The target is a YlxR domain-containing protein.

Target sequence: MVRRTRAVRTCVGCRQRASVQELLRFTAVGVEGDHVLRPDPDRRLPGRGAHLHPDPACLALAQRRRAFGRALRIGGVPDTDGLARHIEASPPTSGHPDRTRVASKVGRPT

Starting nanobody, numbered sequentially rather than by an antibody scheme: DVQLVESGGGLVQPGGSLRLSCAASGFTFSEYLLGWFRQAPGKEREFIGAIFPDDDSTWYAYSEKGRFTISRDNSKNTLYLQMNSLRPEDTAVYYCAAWDLRPPGGRPILYWGQGTLVTVSS

Here is the predicted structure of the unmutated complex.
């Protein structure tokens, strides 16, 4: 088995490059004009994929920018419900590059 | 320092309405994606919805059925959640959230408030 440098992909929402380990892969399934976006957390599904931070903000940015069609080379507006449910069901993970404190100053470090 | 302080929680009867407020400071309010989460007893925190900074367009969680409305007032640096037709299952701590969309390193950074408790009880 050949060990390679970790693959880097672009989040279609925020447009930042990140390790594929930090991103959620997803694919489109269905027929022209009737695509559904399906999360692929294990990166096992065949076909063209795209990547997104598993964060509601990145999902919203991708929807706003209509990034799904360009990234997956599909026409029409895809059904994003399955992808959204997957992201929204996961607790948000804070991976900020600095240690900015949470806005609440409750006085207890946690 | 980013600060988010929720208020307006309390006890309300089923079918009632409540408006939550979130006072924001320590950032340029109009540049952040703002939103709401909640956490019911014994459950994971869940996304409610968010509002974009540039045109006030909103979006809501897949499961949201139109009872909640997000708005903001930039002159008061305040985010709102209007909740109507409340049900006992809406009982939760409600959290204001803000995403910095322009941090160094580029990935949005999420900040949370302390939360405000809403209890819906017959």
């Amino acid at each position: 088995m050949v060990r390679r440098t970790r693959a880097v992909r672009t989040c279609v929402g925020c447009r930042q490059r990140a390790s594929v380990q930090e991103l959620l892969r997803f694919t489109a399934v269905g027929v022209e004009g009737d695509h559904v976006l399906r999360p692929d957390p294990d990166r096992r599904l065949p076909g063209r994929g795209a990547h997104l931070h598993p964060d509601p903000a990145c999902l919203a940015l991708a929807q706003r920018r209509r990034a799904f069609g360009r990234a997956l080379r599909i026409g029409g507006v895809p059904d994003t419900d399955g992808l959204a449910r997957h992201i929204e069901a996961s607790p948000p993970t804070s991976g900020h590059p600095d240690r900015t404190r949470v806005a609440s100053k409750v006085g207890r470090p946690t | 320092d980013v600060q988010l302080v929720e208020s307006g929680g309390g006890l309300v009867q089923p079918g009632g309405s409540l408006r939550l407020s979130c006072a924001a400071s320590g950032f340029t309010f109009s540049e952040y994606l703002l939103g709401w989460f909640r956490q019911a007893p014994g459950k994971e925190r869940e996304f409610i919805g968010a509002i974009f900074p540039d045109d006030d367009s909103t979006w809501y969680a897949y499961s949201e059925k139109g009872r909640f409305t997000i708005s903001r007032d930039n002159s008061k640096n305040t985010l709102y959640l209007q909740m109507n037709s409340l049900r006992p299952e809406d009982t939760a701590v409600y959290y204001c959230a803000a995403w910095d969309l322009r941090p160094p390193g580029g990935r949005p950074i999420l900040y949370w408030g302390q939360g405000t408790l809403v209890t819906v009880s017959s």

All structures here are predicted, and every effect on binding is a model's judgment of the interface, not a measurement.

The first mutant carries L110→N in the binder's CDR3, where the leucine rests against target P92. The change is computed to be strongly unfavorable. The model cannot place this mutant reliably, so there are no new contacts to read. Asparagine is close to leucine in size but polar, and probably makes a poor partner for the nonpolar proline ring. The starting sequence remains the working design.

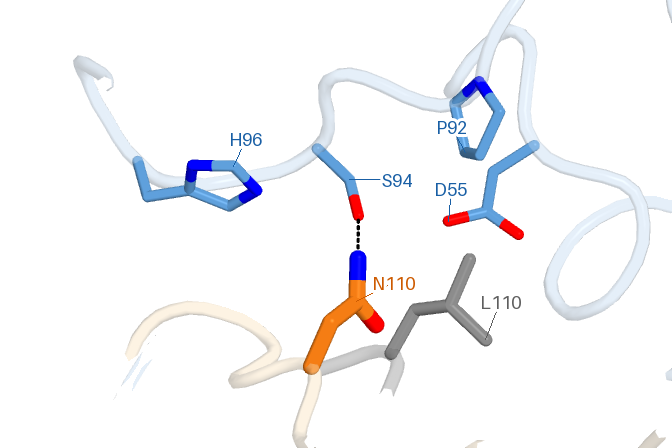
L110→N beside target D55, P92, S94 and H96, with the old side chain in gray, the new one in orange and target residues in blue. Here and below, any dashes link polar atoms that lie close in one sampled model; the text counts only contacts that most of the models share.

L33→M/L110→T replaces two binder leucines, one in CDR1 touching target A57 and the other touching target P92. The pair is computed to be roughly neutral and is not kept. M33 still meets A57, while T110 has no lasting contact, and the binder shifts to bring its W59 against target P56. Flexible methionine seems a reasonable substitute for leucine, and the new W59 contact may offset what is lost at position 110.

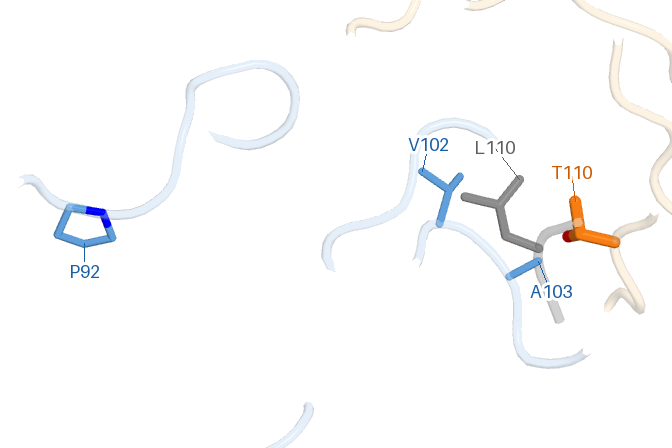
L110→T with target P92, V102 and A103.

In D54→G/I109→V, the binder's CDR2 aspartate starts in a salt bridge with target R64, and its CDR3 isoleucine has no regular partner. Together the mutations are computed to be unfavorable. No dependable pose emerges. Removing the negative charge opposite R64 is a plausible cause, but its effect cannot be separated from that of the valine.

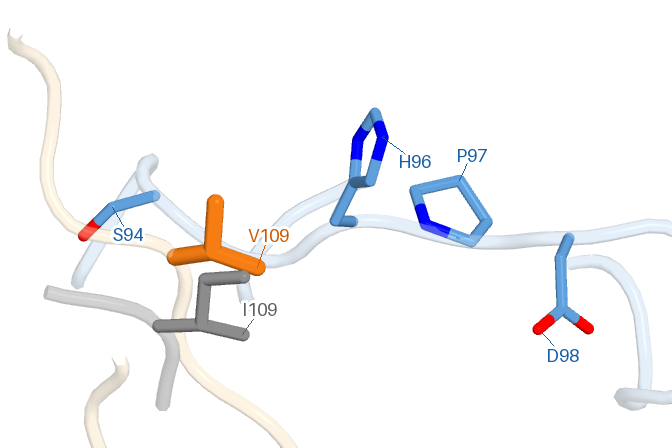
I109→V with target S94, H96, P97 and D98.

R107→K/I109→L makes two conservative swaps in CDR3, where R107 lies against target H53 and I109 makes no steady contact. The computed effect is about neutral, leaving the working design unchanged. In a shifted pose, K107 only grazes H53 and L109 still finds no partner. Keeping the charge at one site and the hydrophobic character at the other appears sufficient in this background.

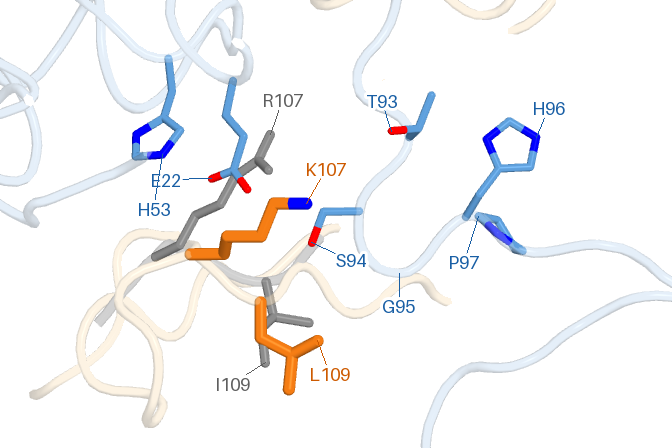
R107→K/I109→L with target E22, H53 and T93 through P97.

L33→W puts a tryptophan where the CDR1 leucine touches target A57. This is computed to be very unfavorable, and the binder's placement becomes uncertain. Since methionine is tolerated here in a double mutant, the likely problem is shape: a broad, rigid indole may not fit a space that accepts an aliphatic chain.

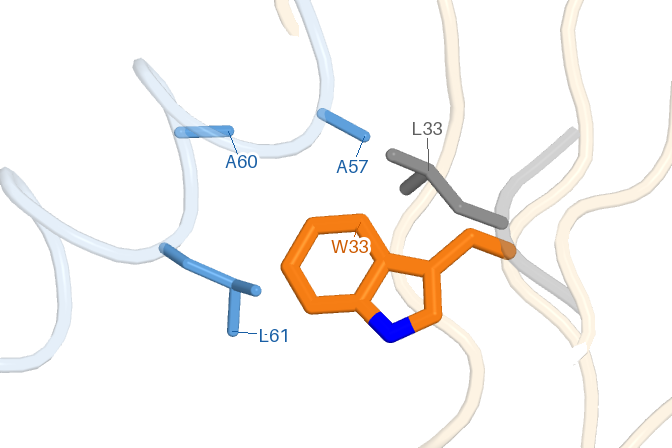
L33→W with target A57, A60 and L61.

P104→R changes a CDR3 proline that has no consistent contact with the target. The mutation is computed to be strongly favorable, and this mutant becomes the working design. R104 itself only brushes target Q16, but the pose moves and its neighbors gain hydrogen bonds, from the binder's G105 backbone to Q16 and from binder R107 to the backbone of target P54. The benefit may therefore be indirect. Proline restricts backbone geometry, and removing it could let the loop settle more closely onto the target.

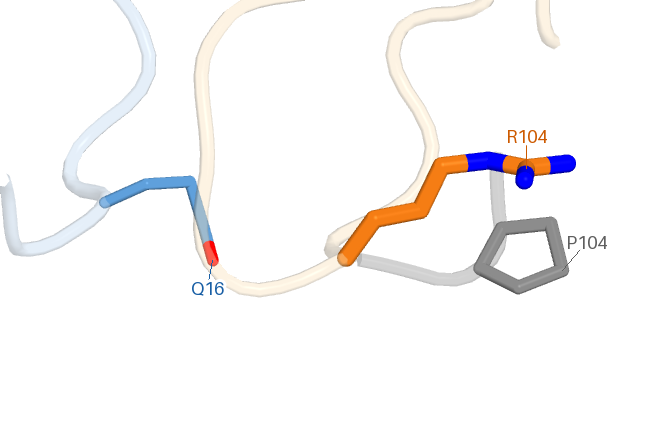
P104→R with target Q16.

On this background, L110→S replaces a leucine that sits against target P92 and shares a backbone hydrogen bond with target G95. Serine is computed to be highly unfavorable. It makes only a glancing contact with target S94. The binder moves, gaining contacts from its F37 to target P56 and its R107 to target D55, but binder Y62 lets go of target R85 and E88, and R107 loses its bond to target P54. A small polar residue may fail to hold the loop in place, with effects that reach the framework.

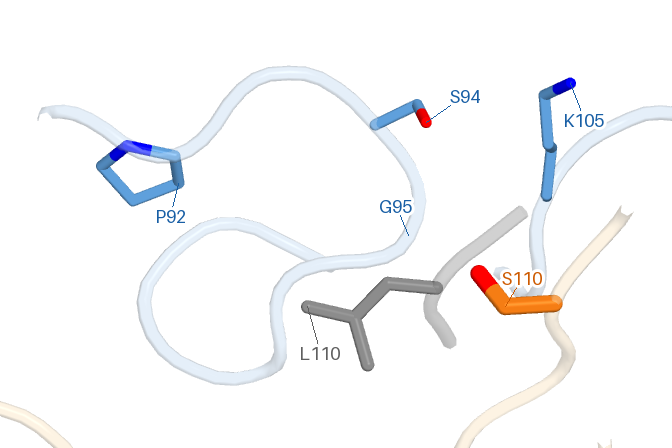
L110→S with target P92, S94, G95 and K105.

D56→N/R102→K alters one residue in CDR2 and one in CDR3, neither in sustained contact with the target. The result is computed to be unfavorable. The new side chains also stay unengaged, but the pose changes: binder F52, W59 and Y62 lose target L61, Q63 and D81, respectively, while binder E44 and W59 pick up target P91 and P56. Contacts at the mutated sites do not explain the outcome.

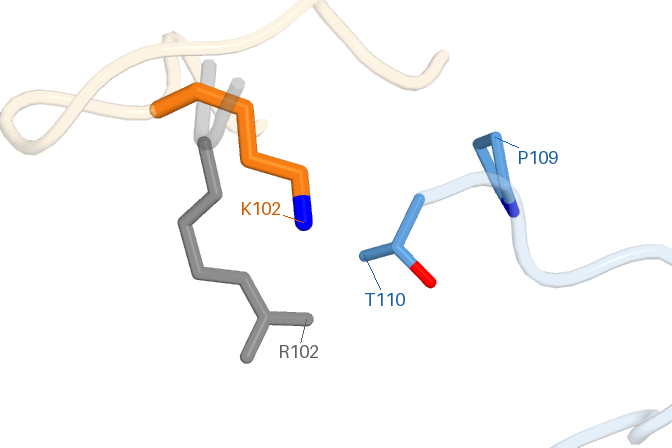
R102→K with target P109 and T110.

W99→V/R104→Q changes two CDR3 residues. The tryptophan hydrogen-bonds to target D55 and leans on target A57, while the arginine lightly touches target Q16. This mutant is computed to be unfavorable by a wide margin, and the model finds no convincing placement for it. Valine has neither the indole's surface nor its hydrogen-bond donor, which makes position 99 the likelier cause, although the glutamine may contribute.

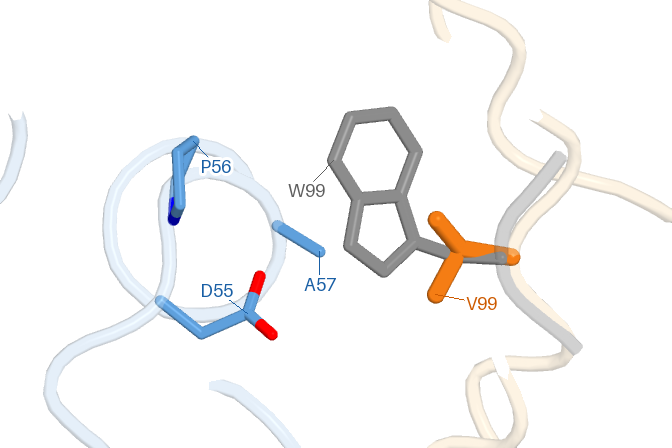
W99→V laid onto the earlier design's pose, with target D55, P56 and A57.

P108→L/L110→S replaces the CDR3 proline nestled against target C14 and C58, along with the leucine that meets target P92 and G95. The combination is computed to be strongly unfavorable. L108 still reaches both cysteines, but S110 has no stable contact. As the pose shifts, binder F37 gains target P56 and binder R107 loses its bond to target P54. Serine at 110 carries a large penalty alone and could account for the result, so little is learned about leucine at 108.

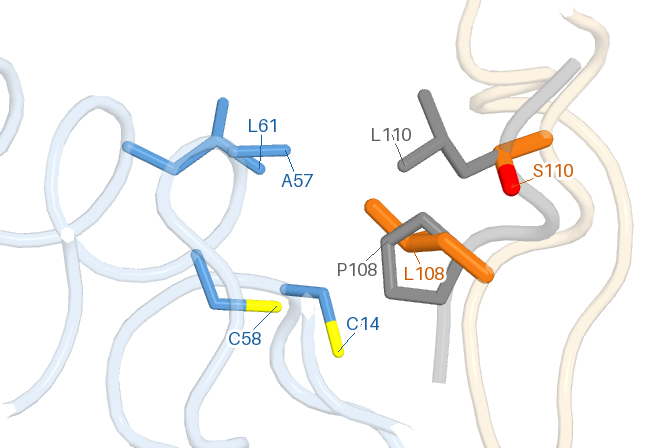
P108→L/L110→S with target C14, A57, C58 and L61, the old binder laid onto the new pose.

D54→F/R107→K involves two salt bridges. Binder D54 pairs with target R64, and binder R107 pairs with target D55 while also touching target H53 and bonding to the P54 backbone. The computed effect is sharply unfavorable. F54 has no steady partner, K107 retains only H53, and in the altered pose binder Y62 and G105 lose their hydrogen bonds to target E88 and Q16. Both lost bridges may matter. Lysine is tolerated at 107 in the earlier double mutant, but the arginine now has more polar contacts to give up.

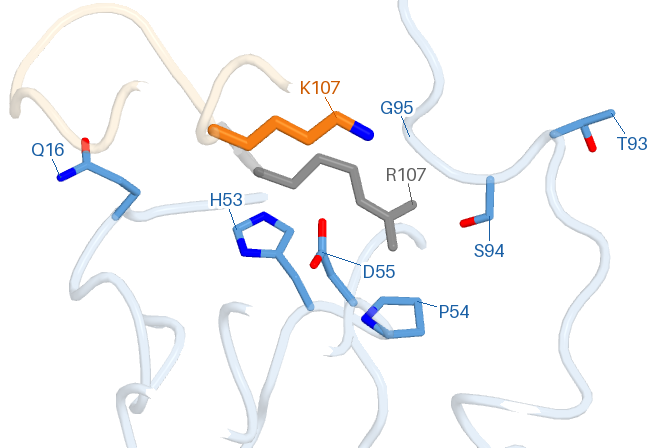
R107→K with target Q16, H53, P54, D55 and T93 through G95.

G106→S/R107→H changes the same arginine and the adjacent glycine, which skims target C14, Q16, R17 and H53. This pair is computed to be unfavorable. With the binder repositioned, S106 touches target A18, hydrogen-bonds to target E22 and makes a backbone hydrogen bond with H53. H107 keeps H53 but not target P54 or D55. The serine's new contacts apparently do not make up for replacing a long, charged side chain with a shorter, mostly neutral one, though neither mutation is tested alone.

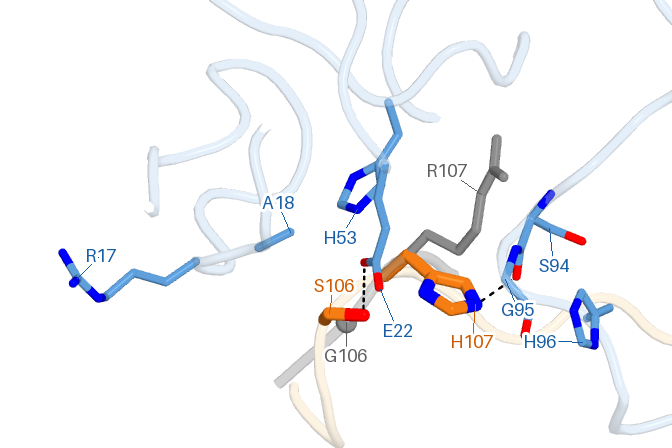
G106→S/R107→H with target R17, A18, E22, H53 and S94 through H96.

D54→T changes only the CDR2 aspartate that bridges to target R64. It is computed to be strongly unfavorable. T54 scarcely reaches R64, binder W59 slides from target Q63 to P56, and binder G105 and R107 lose their hydrogen bonds to target Q16 and P54. Threonine is polar but uncharged, so this single mutation suggests that the negative charge at 54 helps position the whole binder.

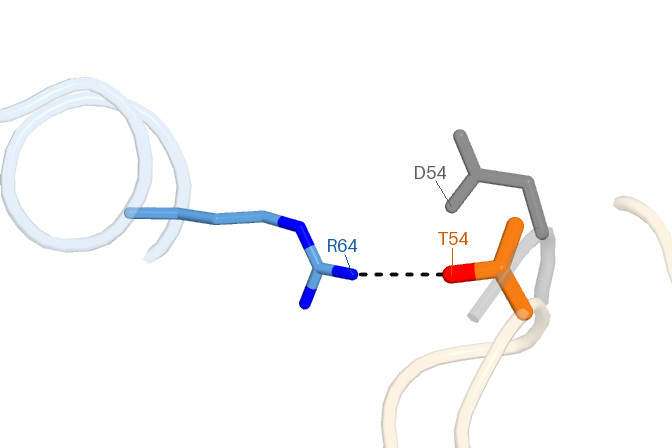
D54→T with target R64.

F52→E/P108→V replaces the CDR2 phenylalanine lying across target A60, L61 and R64, and the CDR3 proline against target C14 and C58. The double mutant is computed to be very unfavorable, with a pose too uncertain to interpret. Although glutamate might seem a match for R64, it would also place a charge against nonpolar A60 and L61. That is a likely cost, but the valine could share the blame.

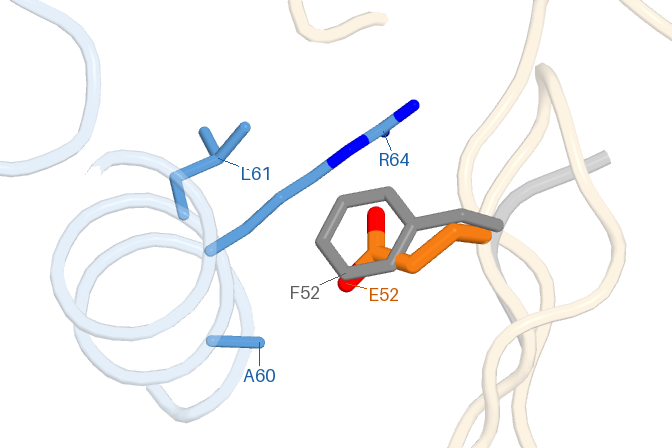
F52→E laid onto the earlier design's pose, with target A60, L61 and R64.

L110→H puts an imidazole where the binder's leucine contacts target P92 and bonds through its backbone to target G95. Histidine is computed to be highly unfavorable here. It trades both contacts for a hydrogen bond to target D55, and in the shifted pose binder R107 loses its salt bridge to that aspartate and its bond to target P54. The new hydrogen bond seems to displace existing interactions rather than add to them.

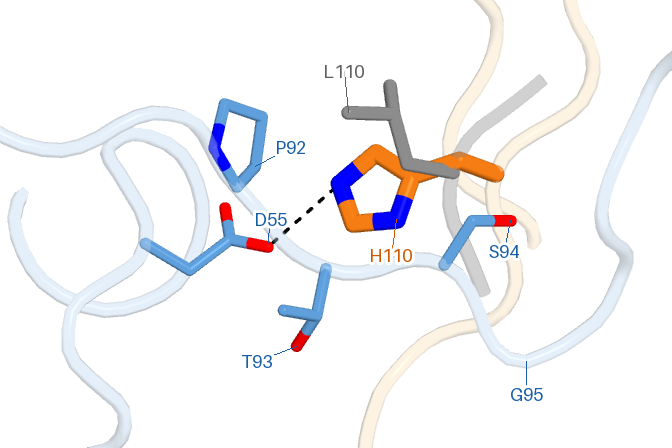
L110→H with target D55 and P92 through G95.

L110→R swaps that leucine, with its contacts to target P92 and G95, for a long, positively charged side chain. The mutation is computed to be strongly unfavorable. R110 still touches P92 and forms a salt bridge with target D55, but the G95 backbone bond disappears, as does the bond from binder R107 to target P54. Even a salt bridge appears unable to replace leucine's compact, nonpolar fit.

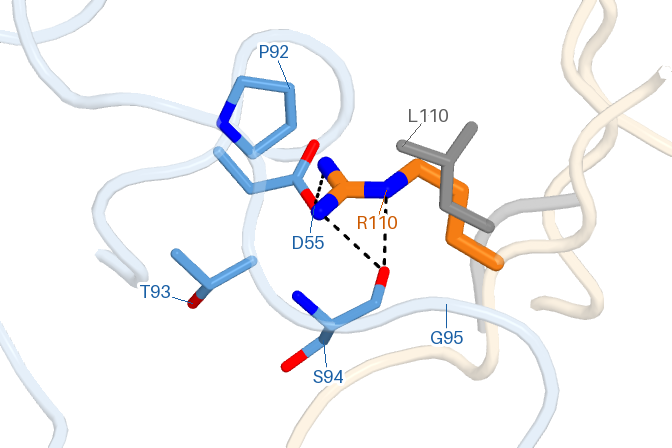
L110→R with target D55 and P92 through G95.

G106→L/R107→H replaces the CDR3 glycine that passes close to target C14, Q16, R17 and H53, and the arginine that engages target H53, P54 and D55. The computed outcome is heavily unfavorable. L106 just grazes Q16, and H107 touches H53 and hydrogen-bonds to target E22. The pose shifts, adding a hydrogen bond from binder S57 to target R64 and breaking the one from binder G105 to Q16. Because the same histidine fares less badly beside serine, bulk at 106 probably adds its own penalty.

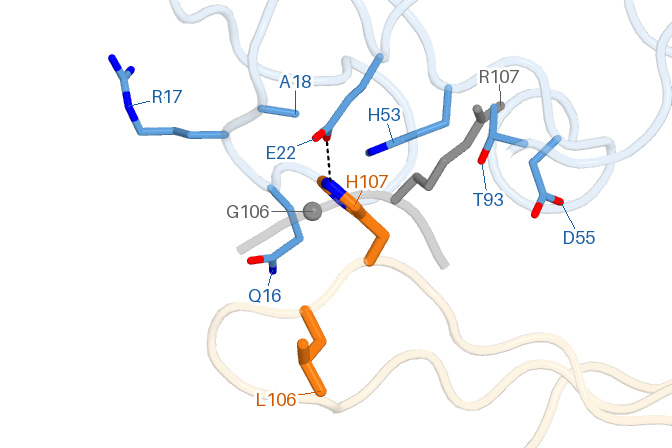
G106→L/R107→H with target Q16, R17, A18, E22, H53, D55 and T93.

D54→E/D55→W changes the binder's two adjacent CDR2 aspartates, both salt-bridged to target R64. The pair is computed to be favorable and enters the working design. E54 keeps the bridge, while W55 has no persistent contact. In the new pose, binder L33 meets target P56, and binder W59 exchanges target Q63 for P56 and A84. Binder F52 gives up target L61 and R64. The longer glutamate may preserve the charge pair while letting the binder settle differently, but neither mutation can be credited alone.

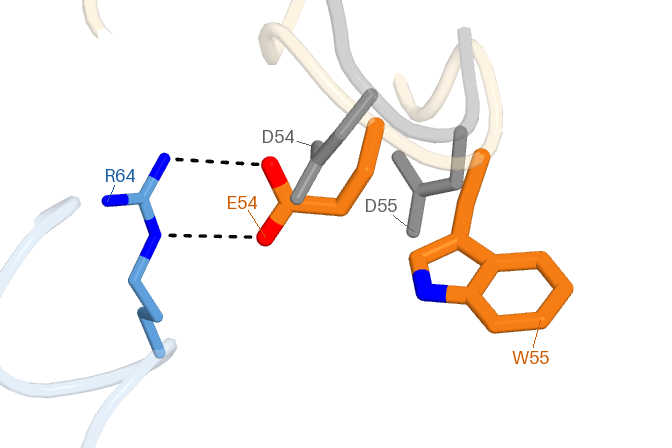
D54→E/D55→W with target R64, the old binder laid onto the new pose.

The best design overall carries D54→E/D55→W/P104→R. Its interface is confidently predicted and is computed to be far more favorable than that of the starting nanobody.

Final sequence: DVQLVESGGGLVQPGGSLRLSCAASGFTFSEYLLGWFRQAPGKEREFIGAIFPEWDSTWYAYSEKGRFTISRDNSKNTLYLQMNSLRPEDTAVYYCAAWDLRPRGGRPILYWGQGTLVTVSS

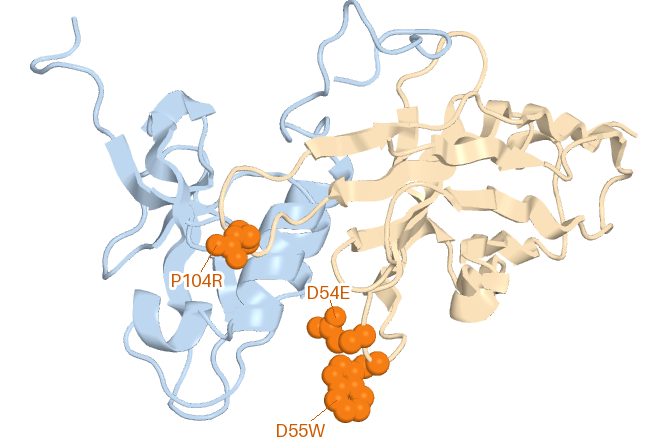
The whole final complex, with the target in pale blue, the binder in pale orange and the side chains that differ from the start as orange spheres.

Against this target, the predictions favor an acidic residue at binder position 54, facing target R64. Aspartate and glutamate both form the bridge, and every mutant lacking that charge fares worse. The acid at binder position 55 can be spared, at least alongside E54, and in the final model binder S30 and E31 also engage R64.

They also favor nonpolar and aromatic side chains over the target surface from P56 to L61, supplied by binder L33, F52, W59, W99, L101 and P108. W99 adds hydrogen bonds to target D55 and S94, while binder F47, W59 and Y62 cover the target helix from A84 to E88. Tryptophan at 33 is strongly disfavored. Shrinking W99 or putting a charge at 52 also looks risky, though that evidence comes from double mutants.

In CDR3, the predictions prefer arginine to proline at 104, and glycine at 106 followed by arginine at 107, near target H53. At 110 they favor leucine, resting on target P92 with its backbone bonded to target G95. Threonine there is tolerated alongside L33→M in the starting background, but asparagine, serine, histidine and arginine are all computed to be strongly unfavorable, even when they make new polar contacts.